The target was Discriminator of mRNA degradation, a small antitoxin from bacteriophage T4. Its binding site combined an exposed strand edge, the face of a neighbouring helix and the loops beside them.

Target sequence: MTKMWWCHGVYNVYEYGRFKMSSTYARRVNAKTQVDAACEIVEWYAEFNAIEYMYEIVTINVVQIDTSLIQ

The starting design was an 83-residue minibinder that laid its first helix against the target's helix and paired its second strand with the exposed edge.

Starting sequence: SEAERQHAIAIIRLIIKLLKRFEARATPEEREVKISVSPDLSVSDTDNTLSITVHKDEDPGGVPIAEAIARYEAKLAELEAQA

In silico complex, binder last:
């Protein structure tokens, strides 16, 4: 069944194809497995790509969240 | 075991996807930079952590991105051929 994952890491930003900066991200992801959660991160940032800005995931760390502790 | 094989297959497919995105953006010069991937999977009673990083290595362990992709694709095919 679907689990909740904490995904965090590093991404690069390219502005009009030129490297601009590196930054970090952190998001909660619902997915069946840890690898599925990592795949969603890769696809999520690809969705924000445009001519002006491109996002490139460099590091992905996926840690399971115990949902019993959220409430 | 079969569960371990399927897990390895899933990780390798993710690595290939990531590397192909790097390759698609890369300039000709960047495609010649040696890289390596550090998949670090930790599974325990208290921690279920996956960590994947693409490194621009100083070598000797790194290879150009197209070669890295080919090596992972060959490994994937090898694992998928196991029944």
């Amino acid at each position: 069944m679907t689990k909740m994952w904490w995904c965090h890491g590093v991404y690069n930003v390219y502005e009009y194809g030129r490297f601009k900066m590196s930054s970090t991200y952190a998001r909660r992801v619902n997915a069946k497995t840890q690898v599925d959660a990592a795949c969603e991160i890769v696809e999520w940032y690809a969705e924000f790509n445009a001519i002006e800005y491109m996002y490139e995931i460099v590091t992905i760390n996926v840690v399971q969240i115990d949902t019993s502790l959220i409430q | 075991s079969e569960a371990e094989r399927q897990h390895a297959i899933a990780i390798i497919r993710l690595i290939i996807k990531l590397l192909k995105r790097f390759e698609a953006r890369a300039t000709p010069e960047e495609r010649e930079v040696k890289i390596s991937v550090s998949p670090d999977l930790s599974v325990s009673d208290t921690d279920n952590t996956l960590s994947i990083t693409v490194h621009k290595d100083e070598d000797p362990g790194g290879v150009p991105i197209a070669e890295a992709i080919a090596r992972y694709e060959a490994k994937l095919a090898e694992l998928e051929a196991q029944a």

All structures and binding changes came from a computational model assessing predicted interfaces, and none was measured. Each candidate was built on, and compared with, the best design so far, called the reference. Residues belong to the binder unless assigned to the target.

The first candidate combined E30→N and L50→P. E30, in the second helix, grazed target Y14, while L50, in the pairing strand, rested on target Q34 and V35 and hydrogen-bonded to target V62, backbone to backbone. With both introduced, predicted affinity fell sharply, and no reliable pose emerged. Proline lacks an amide hydrogen and may have disrupted the pairing.

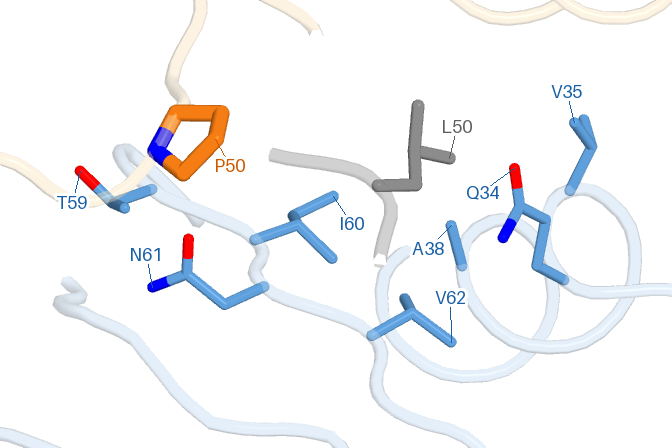
L50→P overlaid on the reference pose near target Q34, V35 and V62, with the old side chain gray, the new one orange and target residues blue. The close-ups each come from a single predicted structure, whose polar contacts are dashed; only those that persist from model to model count as bonds in the text.

L14→F and L50→H replaced two leucines that both touched target V35, with L14 also reaching target C39 from the first helix. The pair was expected to weaken the complex greatly. The binder could not be placed with confidence, perhaps because two rings fitted poorly where the leucines had converged.

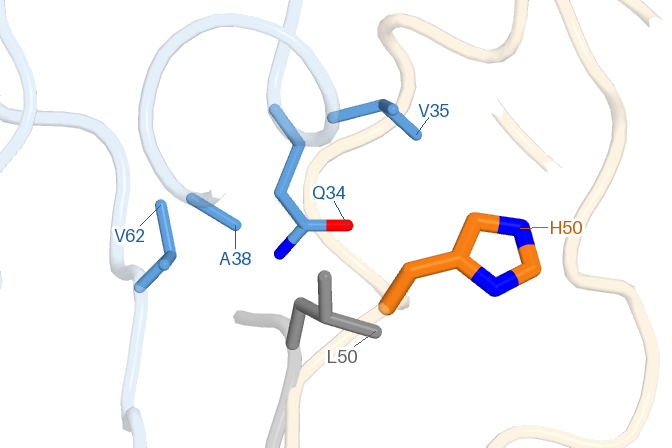
L50→H beside target Q34, V35, A38 and V62.

Next came E30→F, N48→K and S51→M. E30 lay near target Y14, loop residue N48 hydrogen-bonded to target Q34, and strand residue S51 to target N61. Through these substitutions, modelled affinity dropped steeply. The pose became uncertain, possibly through the loss of short polar side chains suited to bonding with those amides.

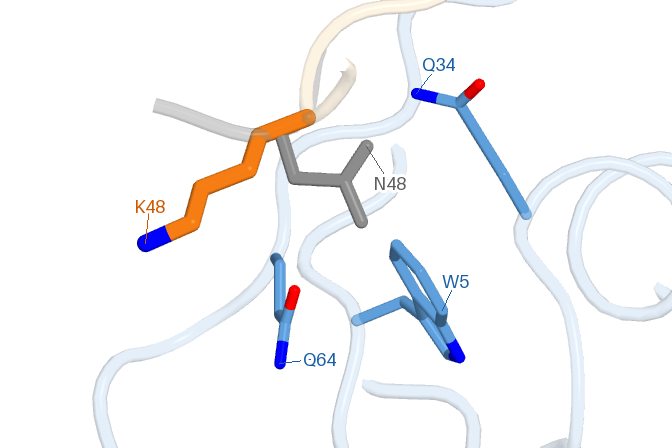
N48→K with target W5, Q34 and Q64.

R25→E accompanied L50→F at the leucine against target Q34 and V35. R25, in the first helix, had hydrogen-bonded to target Y14 and formed a salt bridge with target E56. Carrying both, the modelled complex appeared far less stable than the reference. No dependable pose remained, though repulsion from target E56 could have contributed.

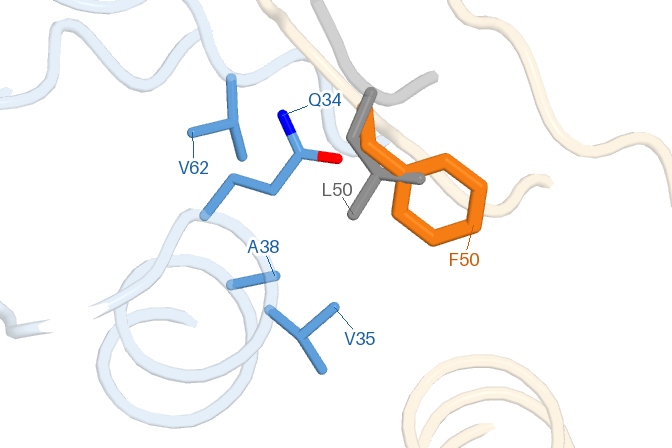
L50→F superimposed on the reference pose, near target Q34, V35 and V62.

R21→K, L50→A and T53→I spanned helix and strand. R21 had contacted target V42 and E43, L50 target Q34 and V35, and T53 had hydrogen-bonded to target T59. The predicted binding outlook was strongly negative. Placement was unresolved, but alanine would offer less packing surface, and isoleucine no hydroxyl.

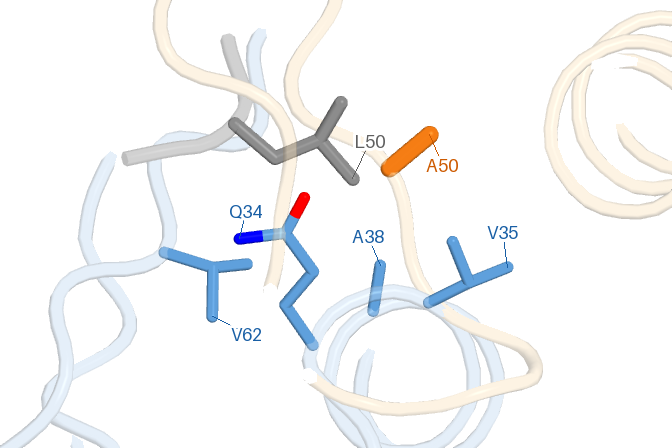
L50→A laid onto the reference pose, beside target Q34, V35 and V62.

T49→S removed a methyl group from a strand residue lying against target V63. This variant was predicted to bind better and became the reference. S49 made a backbone hydrogen bond to target Q34, while N48 exchanged its bonds to that glutamine for packing against target Q64. Losing the branch may have let the adjoining loop settle differently.

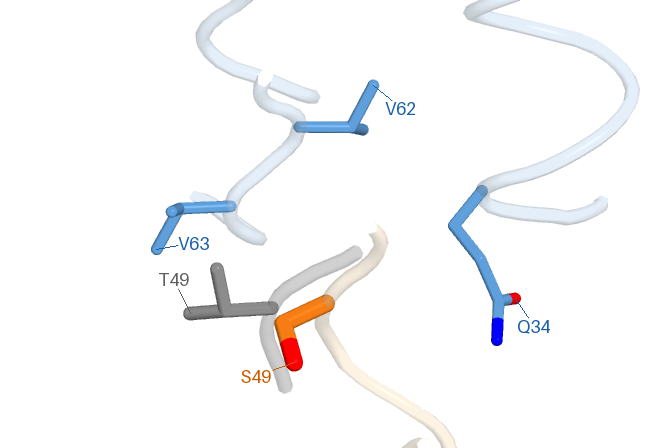
T49→S with target Q34, V62 and V63.

R21→V, E30→G and D45→N removed three charges. R21 had formed a salt bridge with target E43, E30 had brushed target Y14, and D45, in the first strand, had no steady partner. With these introduced, computed affinity fell markedly and no convincing pose was found. Losing the bridge, or loosening a helix with glycine, might have been responsible.

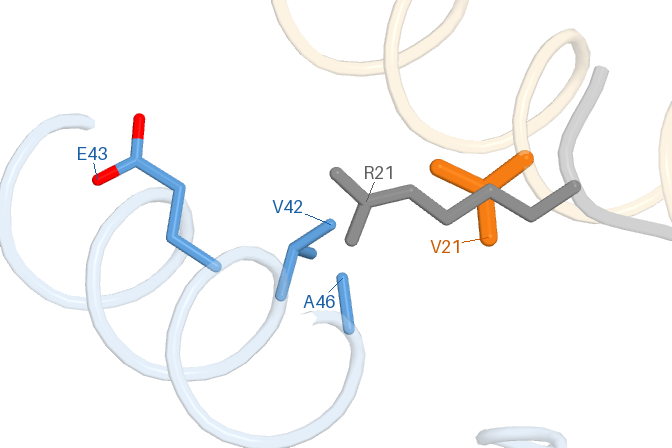
R21→V beside target V42, E43 and A46.

A26→L and S36→P, both in loops, came with D45→I; none of the old residues had consistently touched the target. The set was expected to strengthen the complex and was carried forward. The pose shifted: P36 met target Y14 and E56, I45 met target Q34, and L26 skimmed target I51. Along the first helix, H7 replaced A10 against target V35, L14 gained target V42, and L18 gained target E43. Broader nonpolar packing probably helped, though the contributions could not be separated.

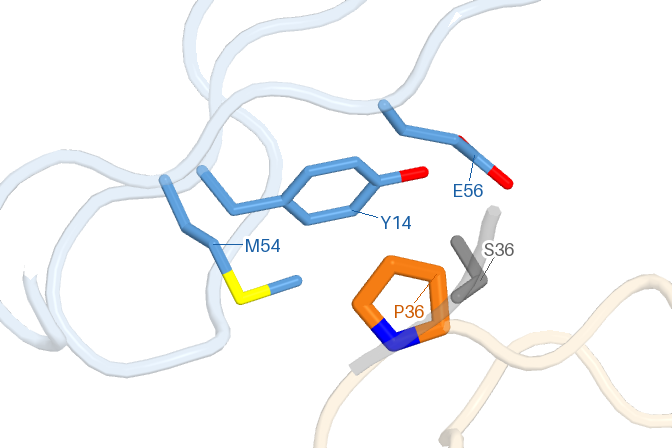
S36→P near target Y14, M54 and E56, with the old binder laid onto the new pose.

L18→F, R25→N and P36→Y followed. L18 now lay against target V42, E43 and A46, R25 bonded to the backbone of target N49, and P36 covered target Y14 and E56. So modified, the binder lost much of its predicted affinity and had no trustworthy pose. The larger rings may have crowded the interface, and asparagine lacked arginine's reach.

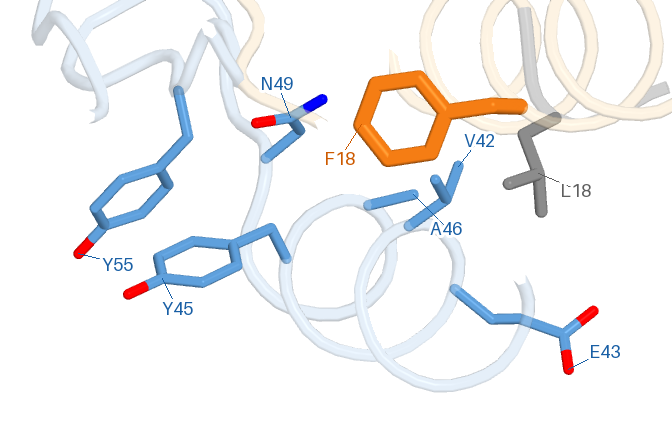
L18→F overlaid on the reference pose, near target V42, E43 and A46.

T46→I and L50→Y altered both strands. T46 had made a backbone hydrogen bond to target Q34, and L50 had nestled among target Q34, V35 and V62. Carrying the pair, the computed complex appeared less stable. Y50 kept the leucine's contacts and added target A38, but I46 and I45 left target Q34, and N48 lost its backbone bond to target Q64. Accommodating the changes apparently disturbed neighbouring contacts.

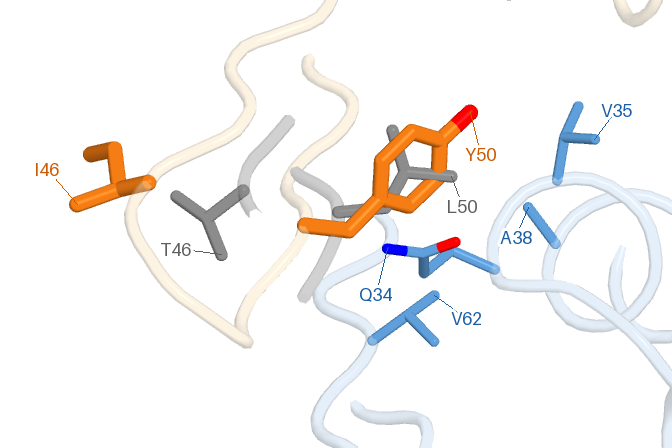
L50→Y and T46→I with target Q34, V35, A38 and V62.

F22→R replaced a first-helix ring seated against target N49, A50, I51 and M54. The modelled binding outlook was negative. R22 formed a salt bridge with target E56, and K17 another with target E43, but L18 lost target E43 and A46. The ion pairs seemingly did not repay the lost packing.

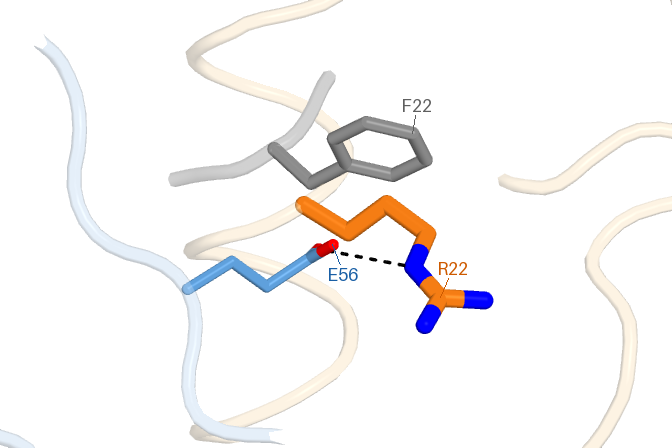
F22→R and target E56, with the old binder superimposed on the new pose.

P36→L changed only the loop residue against target Y14 and E56. This variant was predicted to bind far worse, with no well-defined pose. Since leucine is also nonpolar, proline's compact shape or backbone restraint probably mattered in this arrangement.

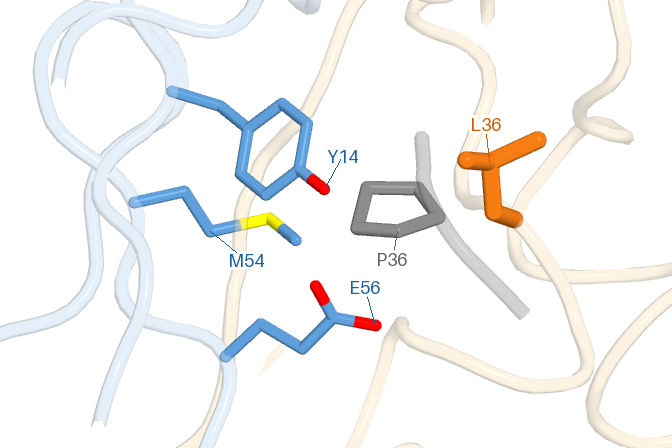
P36→L placed on the reference pose, beside target Y14, M54 and E56.

L18→P, L26→E and V33→A changed the leucine on target V42, E43 and A46 and two loop residues near target I51, with V33 also touching target Y16. With all three introduced, predicted affinity plunged, leaving no credible placement. Proline could have distorted the helix while the loop lost hydrophobic surface.

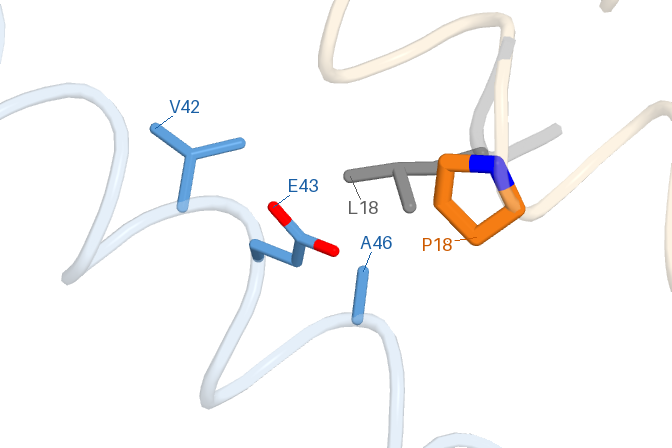
L18→P with target V42, E43 and A46.

L18→Y, F22→D and L50→Y replaced residues against target A46, M54 and V62, respectively. Together they were expected to weaken the complex severely. Y50 again reached target A38, but Y18 lost target V42 and D22 made no lasting contact. The setback exceeded that of the earlier Y50 candidate, suggesting a cost from the helix substitutions.

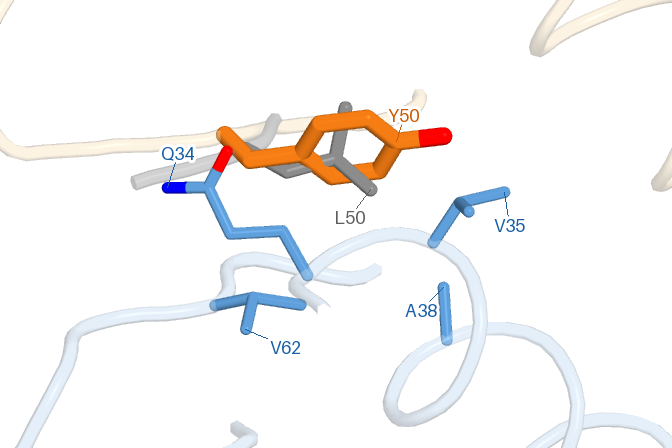
L50→Y among target Q34, V35, A38 and V62.

L18→A shortened the side chain on target V42, E43 and A46, while I52→W enlarged a strand residue paired with target I60. Through these changes, computed affinity declined steeply. W52 preserved the pairing and reached target V42, but A18 only grazed target A46. Added bulk on the strand apparently could not replace the helix's packing.

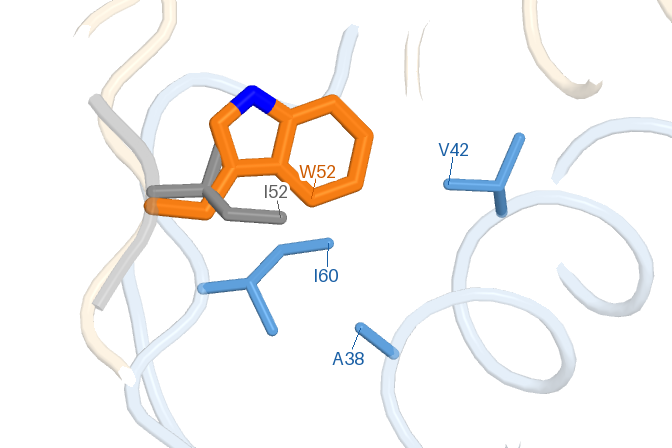
I52→W beside target A38, V42 and I60.

L18→V, P36→G and S49→G trimmed residues that touched, respectively, the target helix, target Y14 and E56, and, lightly, target Q34, V62 and V63. Carrying them, the predicted complex appeared much less stable, and its geometry was uncertain. Reduced packing and two flexible glycines were plausible causes.

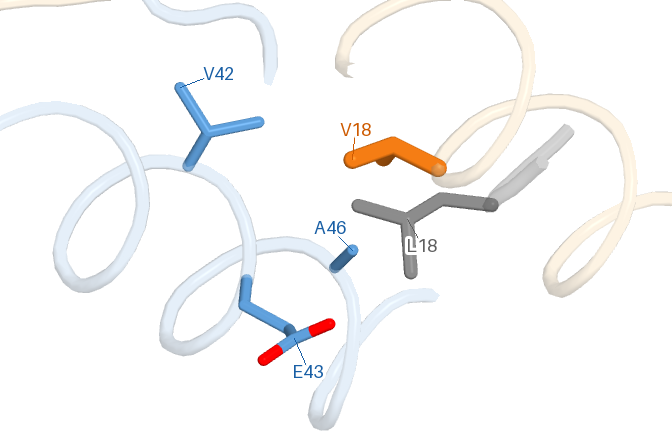
L18→V laid onto the reference pose, near target V42, E43 and A46.

L14→F was then tried alone, where leucine contacted target C39, V42 and E43. Its computed binding outlook was strongly negative. F14 kept those partners and R21 regained its bridge to target E43, while R25 lost its bond to target N49. These contacts did not explain so large a penalty.

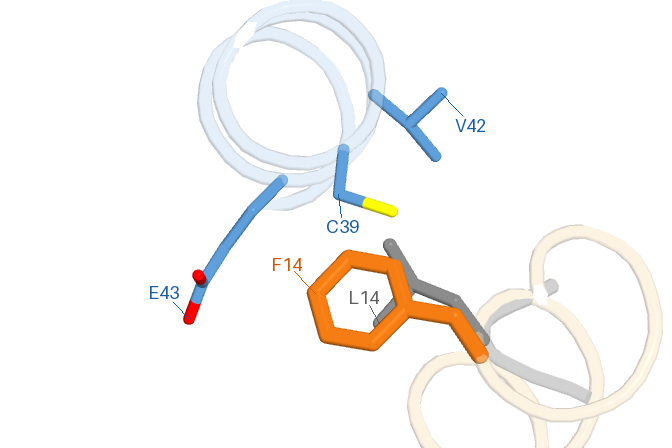
L14→F against target C39, V42 and E43.

I11→Y and R21→S both lay in the first helix, where I11 brushed target A38 and C39 and R21 no longer had a steady partner. The variant was predicted to bind better and became the reference. Y11 lay against target V42, S21 stayed free, and S49 regained its backbone bond to target Q34. Tyrosine's longer reach was a plausible reason, although neither substitution was tested alone.

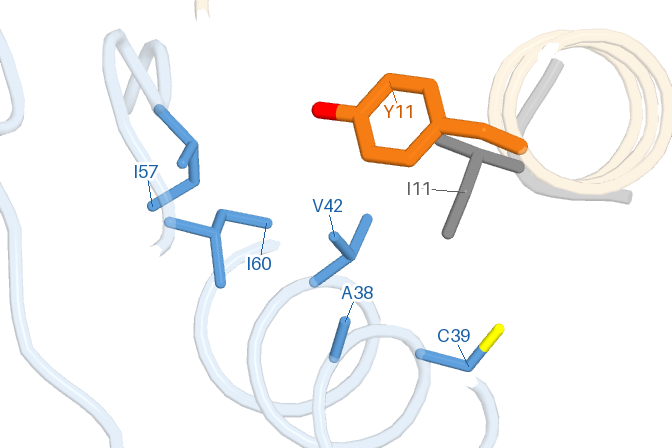
I11→Y with target A38, C39, V42, I57 and I60.

L18→N, F22→Y and D47→Y altered the leucine on the target helix, the ring against target N49, A50, I51 and M54, and a loop residue skimming target Q34. They were expected to weaken the complex substantially. Y22 hydrogen-bonded to the backbone of target A50 and I51, and Y47 remained peripheral, but N18 kept only target A46. The new bonds probably could not offset losing leucine's packing.

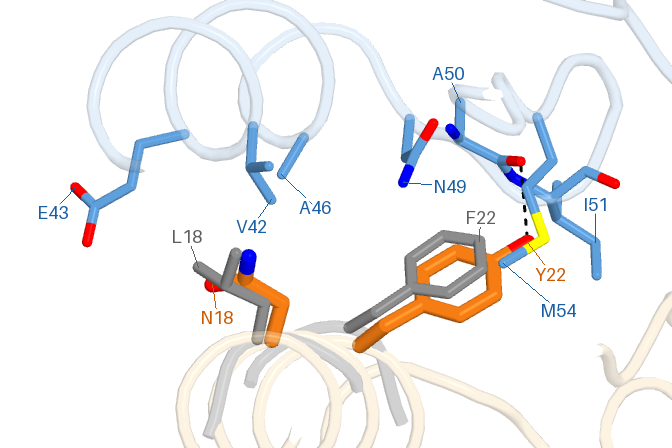
F22→Y and L18→N with target V42, A46, A50, I51 and M54.

The best design overall was the I11→Y, R21→S candidate, which also inherited T49→S, A26→L, S36→P and D45→I. It was predicted to bind far better than the start, with a confidently modelled interface.

Final sequence: SEAERQHAIAYIRLIIKLLKSFEARLTPEEREVKIPVSPDLSVSITDNSLSITVHKDEDPGGVPIAEAIARYEAKLAELEAQA

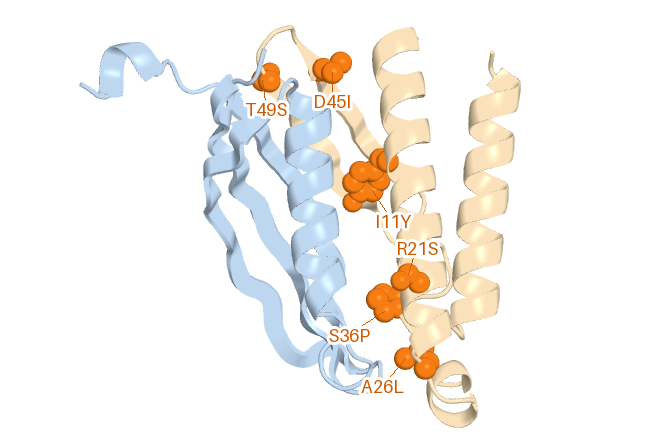
The final complex, with the target pale blue, the binder pale orange and side chains that differ from the start as orange spheres.

The predictions favored a binder that paired L50, I52 and V54 with the backbone of target V62, I60 and V58, with small hydroxyl-bearing residues at 49, 51 and 53. Against the target helix they favored leucines at 14 and 18, joined in the best design by Y11 on target V42. Phenylalanine at 22 suited the patch around target I51 and M54, and proline at 36 suited target Y14 and E56. Around target Q34, the preferred arrangement combined packing from I45 and L50 with backbone hydrogen bonds involving T46 and S49.

Single substitutions gave the clearest things to avoid: phenylalanine at 14, arginine at 22 and leucine at 36. Every replacement of L18 or L50 also lowered predicted binding, though always alongside other changes. On the whole, the predictions favored adding packing at underused positions over trading an established hydrophobic fit for more bulk or a new polar bond.